# Minibinder substitutions against the Smr domain of C11H11.03c

The target is the Smr domain of *Schizosaccharomyces pombe* Smr domain-containing protein C11H11.03c.

Target sequence: IDLHGLYIDEAVQAVQQRIENCIRRGDNHLHIIVGRGNHSANHVEKLRPAIVRMLEQQSIKYNSEVNEGRIYVYLP

Starting binder sequence: MSYADYSEPEVLRVIARIVRRNARRYVRNSGVSRAEFKAALREYLRENGEAHAEWLRRYAESEDDADTVAFVVALRARRRGEARRAQ

Modelled complex:
Amino acid sequence: IDLHGLYIDEAVQAVQQRIENCIRRGDNHLHIIVGRGNHSANHVEKLRPAIVRMLEQQSIKYNSEVNEGRIYVYLP
Amino acid sequence: MSYADYSEPEVLRVIARIVRRNARRYVRNSGVSRAEFKAALREYLRENGEAHAEWLRRYAESEDDADTVAFVVALRARRRGEARRAQ
């Protein structure tokens, strides 16, 4: 899922909806693109923590350290 | 499929059709009218316009991307309707 061009609250809600869709579909992982070129410098700085906070609040496993522009989500 | 033969309005029309097809669940659940959704979709495409062949490929070949756009557009349409009714 690519979140560029979205407001932070929209991006959080879009990721939540995608996670629900993934679980319903039986997918066990999701890749979230938070950074993409020069368009999102300050936006990425705020977007990444908001997504991570939401994932932690729902106790969803993730890894955001492998690639600066991506969050890897692991689903049951 | 050759996107070189498609004009900008034709490409946007195809993208809009795909997004509307995916939006059925979100529109029904949010109570957004078709007119409100259509207006929000047109604005979204205008704001996020890129090379139109690239847009068609992205949304026609990715159900997940079309679903995300449909959700966000429905969310934006709902906000406009709520703001209008709150006056």

All structures and binding effects here are computed, and confirming them would take experiments.

## Asp67 to Asn

Given Asp67 to Asn in the binder's third helix, the model expects weaker binding than for the starting design. Asp67 forms a salt bridge with target Arg18 and a hydrogen bond to target Asn21. Asparagine has a similar shape but no charge, so losing the bridge may be costly in this background, although the candidate yields no reliable complex to inspect. The substitution is set aside.

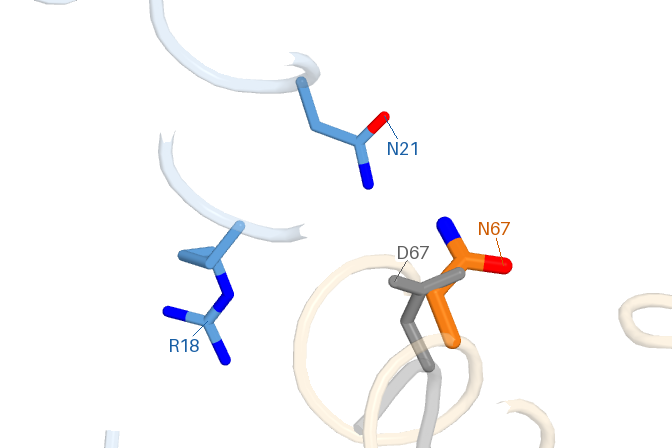
Binder Asp67 to Asn beside target Arg18 and Asn21, with the old side chain gray, the new one orange and target residues blue. In every panel, a dashed line is a polar contact in that particular model; a bond that most other predictions lack is treated as absent in the text.

## Arg76 to His

The Arg76 to His variant's predicted grip on the target is far looser than before. On the binder's third helix, Arg76 lies against target Glu10 and forms a salt bridge with it. Histidine is shorter and mostly neutral, so it probably cannot replace that pairing. The model fails to place this candidate with confidence, and Arg76 stays.

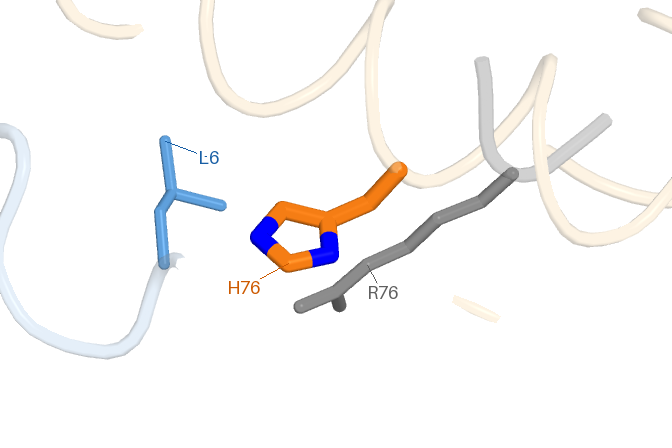
Binder Arg76 to His near target Leu6, with the old binder overlaid on the new pose.

## Ser30 to Lys, Tyr59 to Arg, Asp67 to Asn and Gly81 to Ala

Should these four substitutions be adopted, the target is predicted to be held slightly more tightly. Binder positions 30 (first helix), 59 (a loop) and 81 (third helix) make no lasting target contact before or after. Binder Asn67 keeps the hydrogen bond to target Asn21 but gives up the bridge to target Arg18, which now pairs with binder Asp65. Binder Tyr26 loses its hydrogen bond to target Asn21.

The replacement bridge may explain why Asn67 is tolerated here, but no single substitution can be credited. All four carry forward.

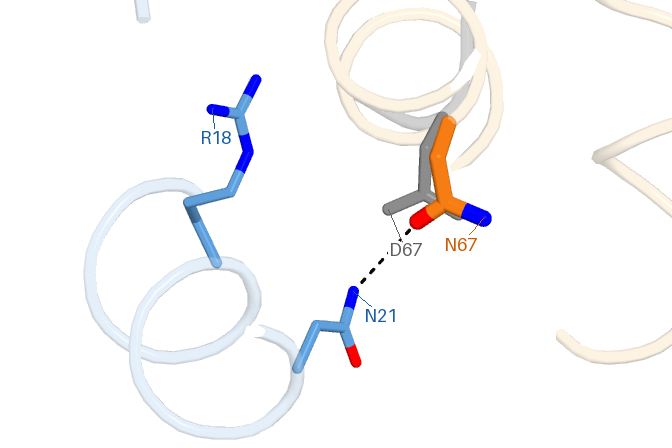
Binder Asp67 to Asn with target Arg18 and Asn21.

## Trp55 to Arg

Against the best design so far, the Trp55 to Arg variant wins on predicted affinity. In the binder's second helix, tryptophan only grazes target Asp2, while arginine brushes both Asp2 and His4. Binder Tyr26 regains its hydrogen bond to target Asn21, but the bridges from binder Asp65 to target Arg18 and binder Arg79 to target Glu10 disappear. A positive charge near the target's aspartate may help, though such light contacts leave the gain largely unexplained. Arg55 is kept.

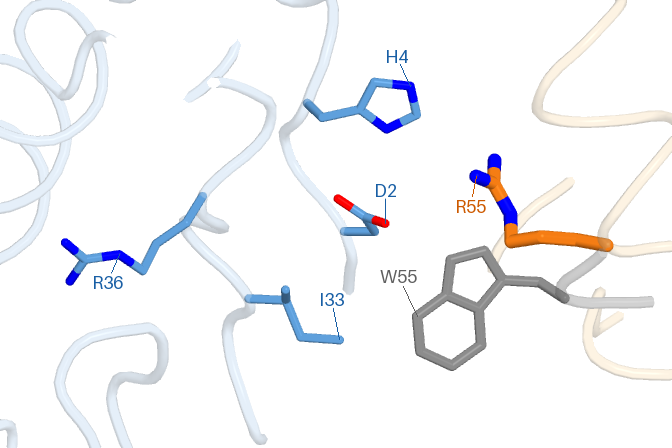
Binder Trp55 to Arg with target Asp2, His4, Ile33 and Arg36.

## Glu61 to Ser

The Glu61 to Ser change seems to hurt modelled binding badly. Glu61 sits in a binder loop with no persistent target contact, yet the serine candidate has no dependable bound arrangement. The contacts do not explain this result, and Glu61 stays.

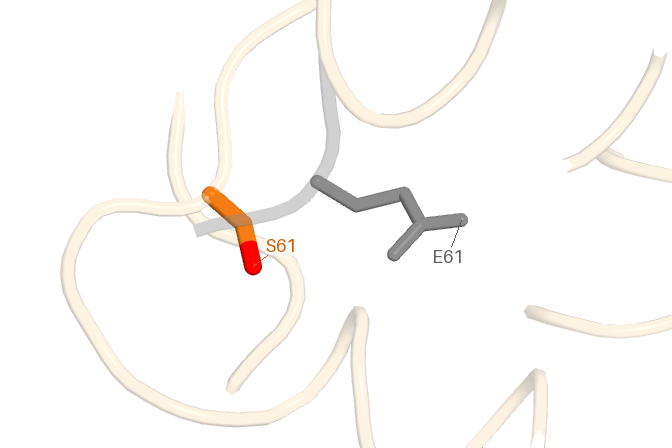
Binder Glu61 to Ser, with the old binder overlaid on the new pose and no target residue close enough to draw.

## Val11 to Ala, Ile18 to Phe, Glu54 to Arg and Arg55 to Asp

Next to the best design so far, this candidate is predicted to bind far worse. Binder Val11 and Ile18 (first helix) and Glu54 (second helix) have no stable target contacts, while Arg55 skims target Asp2 and His4. The new complex is too uncertain to interpret. An aspartate at 55 might repel target Asp2, or the resized hydrophobic residues might disturb the binder's fold, but the effects cannot be separated. None of the four is kept.

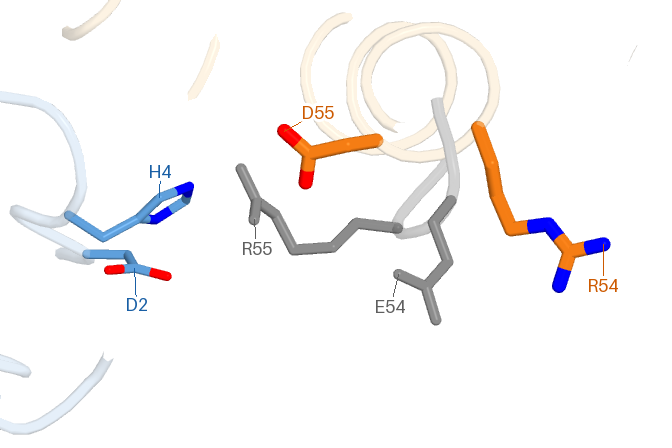
Binder Arg55 to Asp and Glu54 to Arg with target Asp2 and His4.

## Arg79 to Lys

Given Arg79 to Lys, the model expects essentially unaltered binding. Either side chain bridges from the binder's third helix to target Asp9, suggesting that either positive group will serve.

Other shifts may cancel out. Binder Arg55 and Asp65 gain bridges to target Asp2 and Arg18, respectively. Meanwhile, binder Arg25 and Tyr26 lose hydrogen bonds to target Asn21, binder Leu75 leaves target Glu10, and binder Asp64 nears the like-charged target Asp27. Arg79 stays.

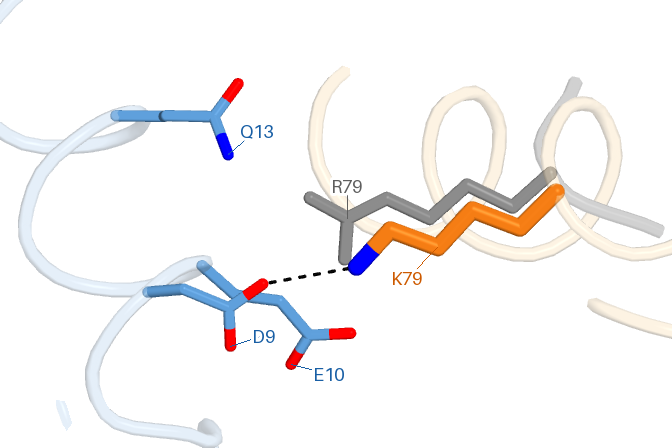
Binder Arg79 to Lys with target Asp9, Glu10 and Gln13.

## Thr68 to Val

The Thr68 to Val variant's computed grip is much looser than before. Thr68, in the binder's third helix, rests against target Ile1 and hydrogen-bonds to target Arg18. Valine is about the same size but lacks the hydroxyl, which suggests that the polar link matters. No trustworthy placement emerges for this candidate, and it is dropped.

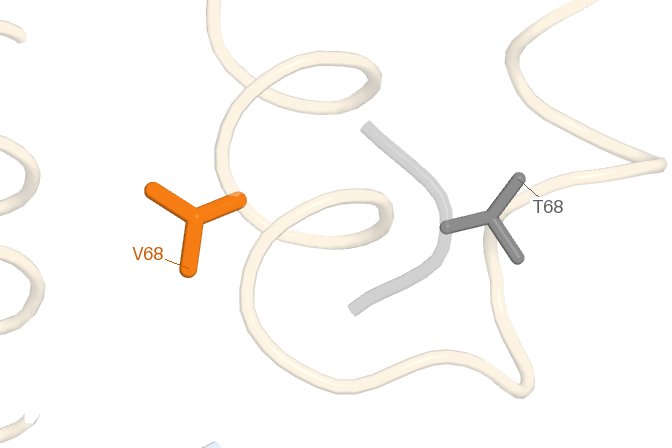
Binder Thr68 to Val, with the old binder overlaid on the new pose and no target residue within drawing range.

## Tyr26 to Val

Should Tyr26 to Val be adopted, the target is expected to be held more weakly. From the binder's first helix, Tyr26 leans on target Gln17 and hydrogen-bonds to target Asn21. Valine maintains neither contact, probably because it is short and nonpolar. Binder Arg25 and Asn67 also lose their bonds to target Asn21.

Binder Arg55 gains packing and a salt bridge with target Asp2, and binder Arg25 moves clear of the like-charged target Arg24, but these apparently do not compensate. Tyr26 stays.

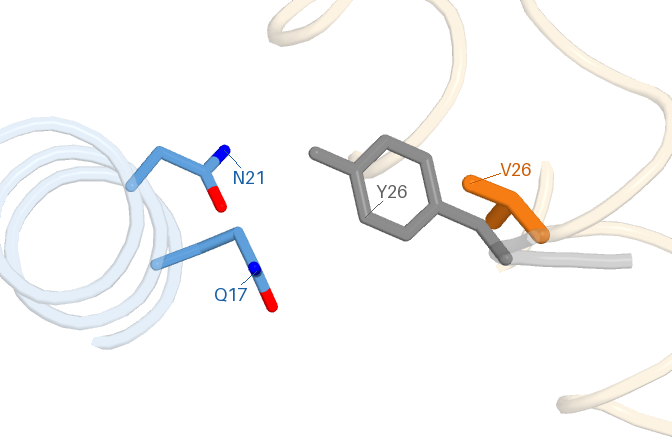
Binder Tyr26 to Val with target Gln17 and Asn21.

## Ser2 to Asn

Against the best design so far, the Ser2 to Asn variant wins narrowly on predicted affinity. Neither residue at this binder loop position engages the target consistently. Elsewhere, binder Arg76 gains a hydrogen bond to the backbone of target Gly5, so any benefit is presumably indirect. Asn2 carries forward.

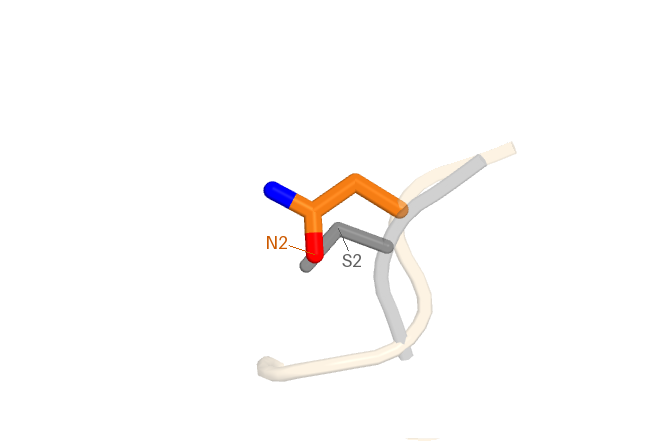
Binder Ser2 to Asn, with no target residue near enough to show.

## Thr68 to Asn

The Thr68 to Asn change seems to hurt predicted binding severely. Binder Asn68 still touches target Ile1 but lacks threonine's hydrogen bond to target Arg18. Binder Asp64 trades its backbone hydrogen bond with that arginine for a salt bridge and approaches target Asp27. Polarity alone is apparently insufficient at position 68 without a link to the arginine. The candidate is dropped.

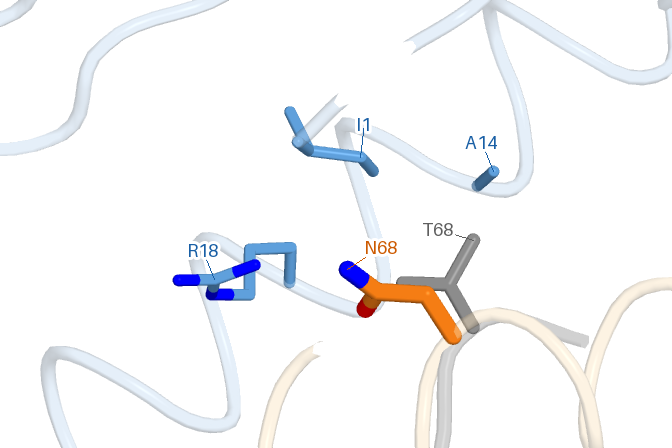
Binder Thr68 to Asn with target Ile1, Ala14 and Arg18.

## Thr68 to Asp

Next to the best design so far, the Thr68 to Asp variant is predicted to bind better. Binder Asp68 retains the contact with target Ile1, and both packs against target Arg18 and forms a salt bridge with it. Binder Asp64 shifts just as it does in the Asn68 candidate. Since aspartate and asparagine are nearly the same shape, the negative charge is the likely advantage. Asp68 is kept.

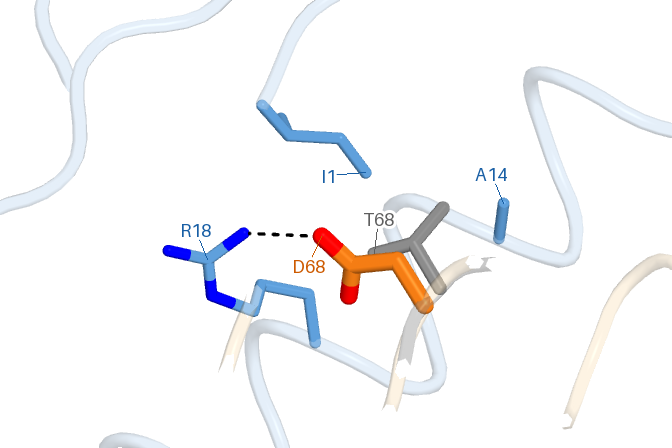
Binder Thr68 to Asp with target Ile1, Ala14 and Arg18.

## Asn29 to Asp, Arg42 to Glu, Asp68 to Gln and Ala77 to Val

Given these four substitutions, the model expects greatly diminished binding. Binder positions 29, 42 and 77, one on each helix, have no sustained target contact in either form. Binder Gln68 touches target Ile1 and Ala14 and hydrogen-bonds to the backbone of target Asp2, but no longer engages target Arg18. Binder Leu75 and Arg76 stop packing against target Glu10, while binder Asp64 moves away from target Asp27.

The missing salt bridge is a plausible cause, though the other substitutions may contribute. None is kept.

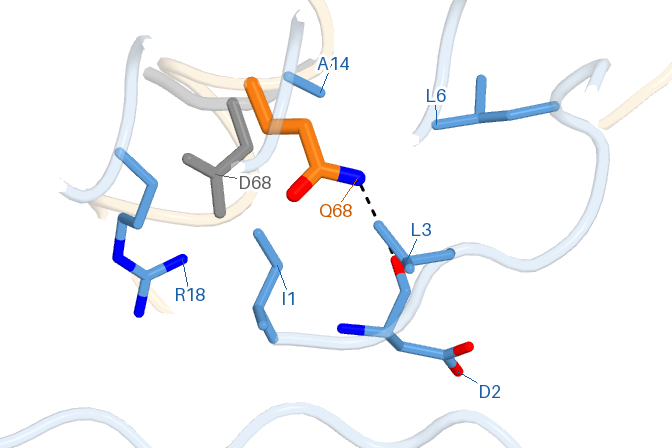
Binder Asp68 to Gln with target Ile1, Asp2, Leu3, Leu6, Ala14 and Arg18.

## Arg25 to Gln, Asp64 to Arg, Asp65 to Thr and Phe71 to Thr

This candidate's modelled grip is far looser than before. In the binder's first helix, Arg25 hydrogen-bonds to target Asn21. In its third, Asp64 bridges target Arg18 and Arg25, Asp65 grazes target Arg18, and Phe71 lies across target Gln13, Ala14 and Gln17.

With the substitutions, the model settles on no credible complex. Reversing a charge beside the target's arginines and removing an aromatic ring could both be harmful, but neither is tested alone. All four are discarded.

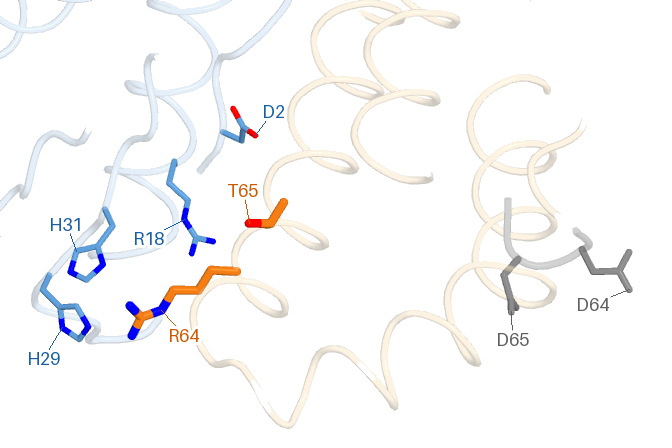
Binder Asp64 to Arg and Asp65 to Thr near target Asp2, Arg18, His29 and His31, with the old binder overlaid on the new pose.

## The final design and what the target favors

The best design overall carries Ser2 to Asn, Ser30 to Lys, Trp55 to Arg, Tyr59 to Arg, Asp67 to Asn, Thr68 to Asp and Gly81 to Ala. It is predicted to bind far better than the starting design, with moderate confidence in its interface.

Final binder sequence: MNYADYSEPEVLRVIARIVRRNARRYVRNKGVSRAEFKAALREYLRENGEAHAERLRRRAESEDDANDVAFVVALRARRRAEARRAQ

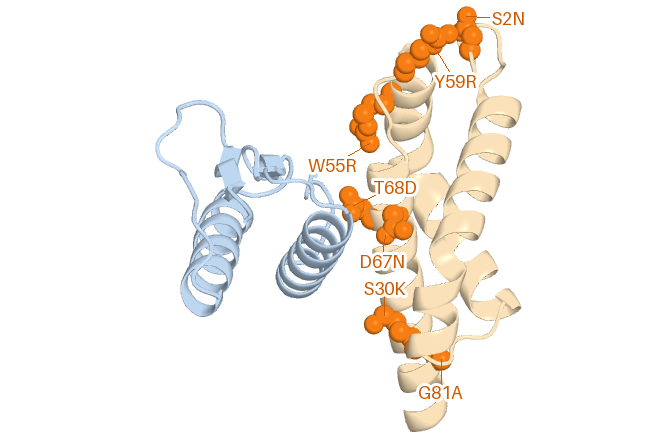
The final complex, with the target pale blue, the binder pale orange and side chains that differ from the start as orange spheres.

The predictions favor a binder whose third helix matches the target's charges. Acidic residues at binder positions 64 and 68 face target Arg18, with aspartate the best residue tried at 68. Basic residues face target Asp9 and Glu10: arginine at 76, and arginine or lysine at 79. Between these groups, binder Phe71 covers target Gln13, Ala14 and Gln17, binder Val72 meets target Leu6, and binder Leu75 meets target Glu10, though none of these hydrophobic residues is tested alone. Target Asn21 takes hydrogen bonds from binder Arg25, Tyr26 and Asn67, and arginine is preferred to tryptophan at binder position 55.

The predictions argue against shrinking binder Tyr26 to valine, putting histidine at 76, breaking the link from position 68 to target Arg18, or neutralizing binder Asp67 on its own in the starting design. They also favor keeping binder Glu61, even though it has no lasting contact with the target.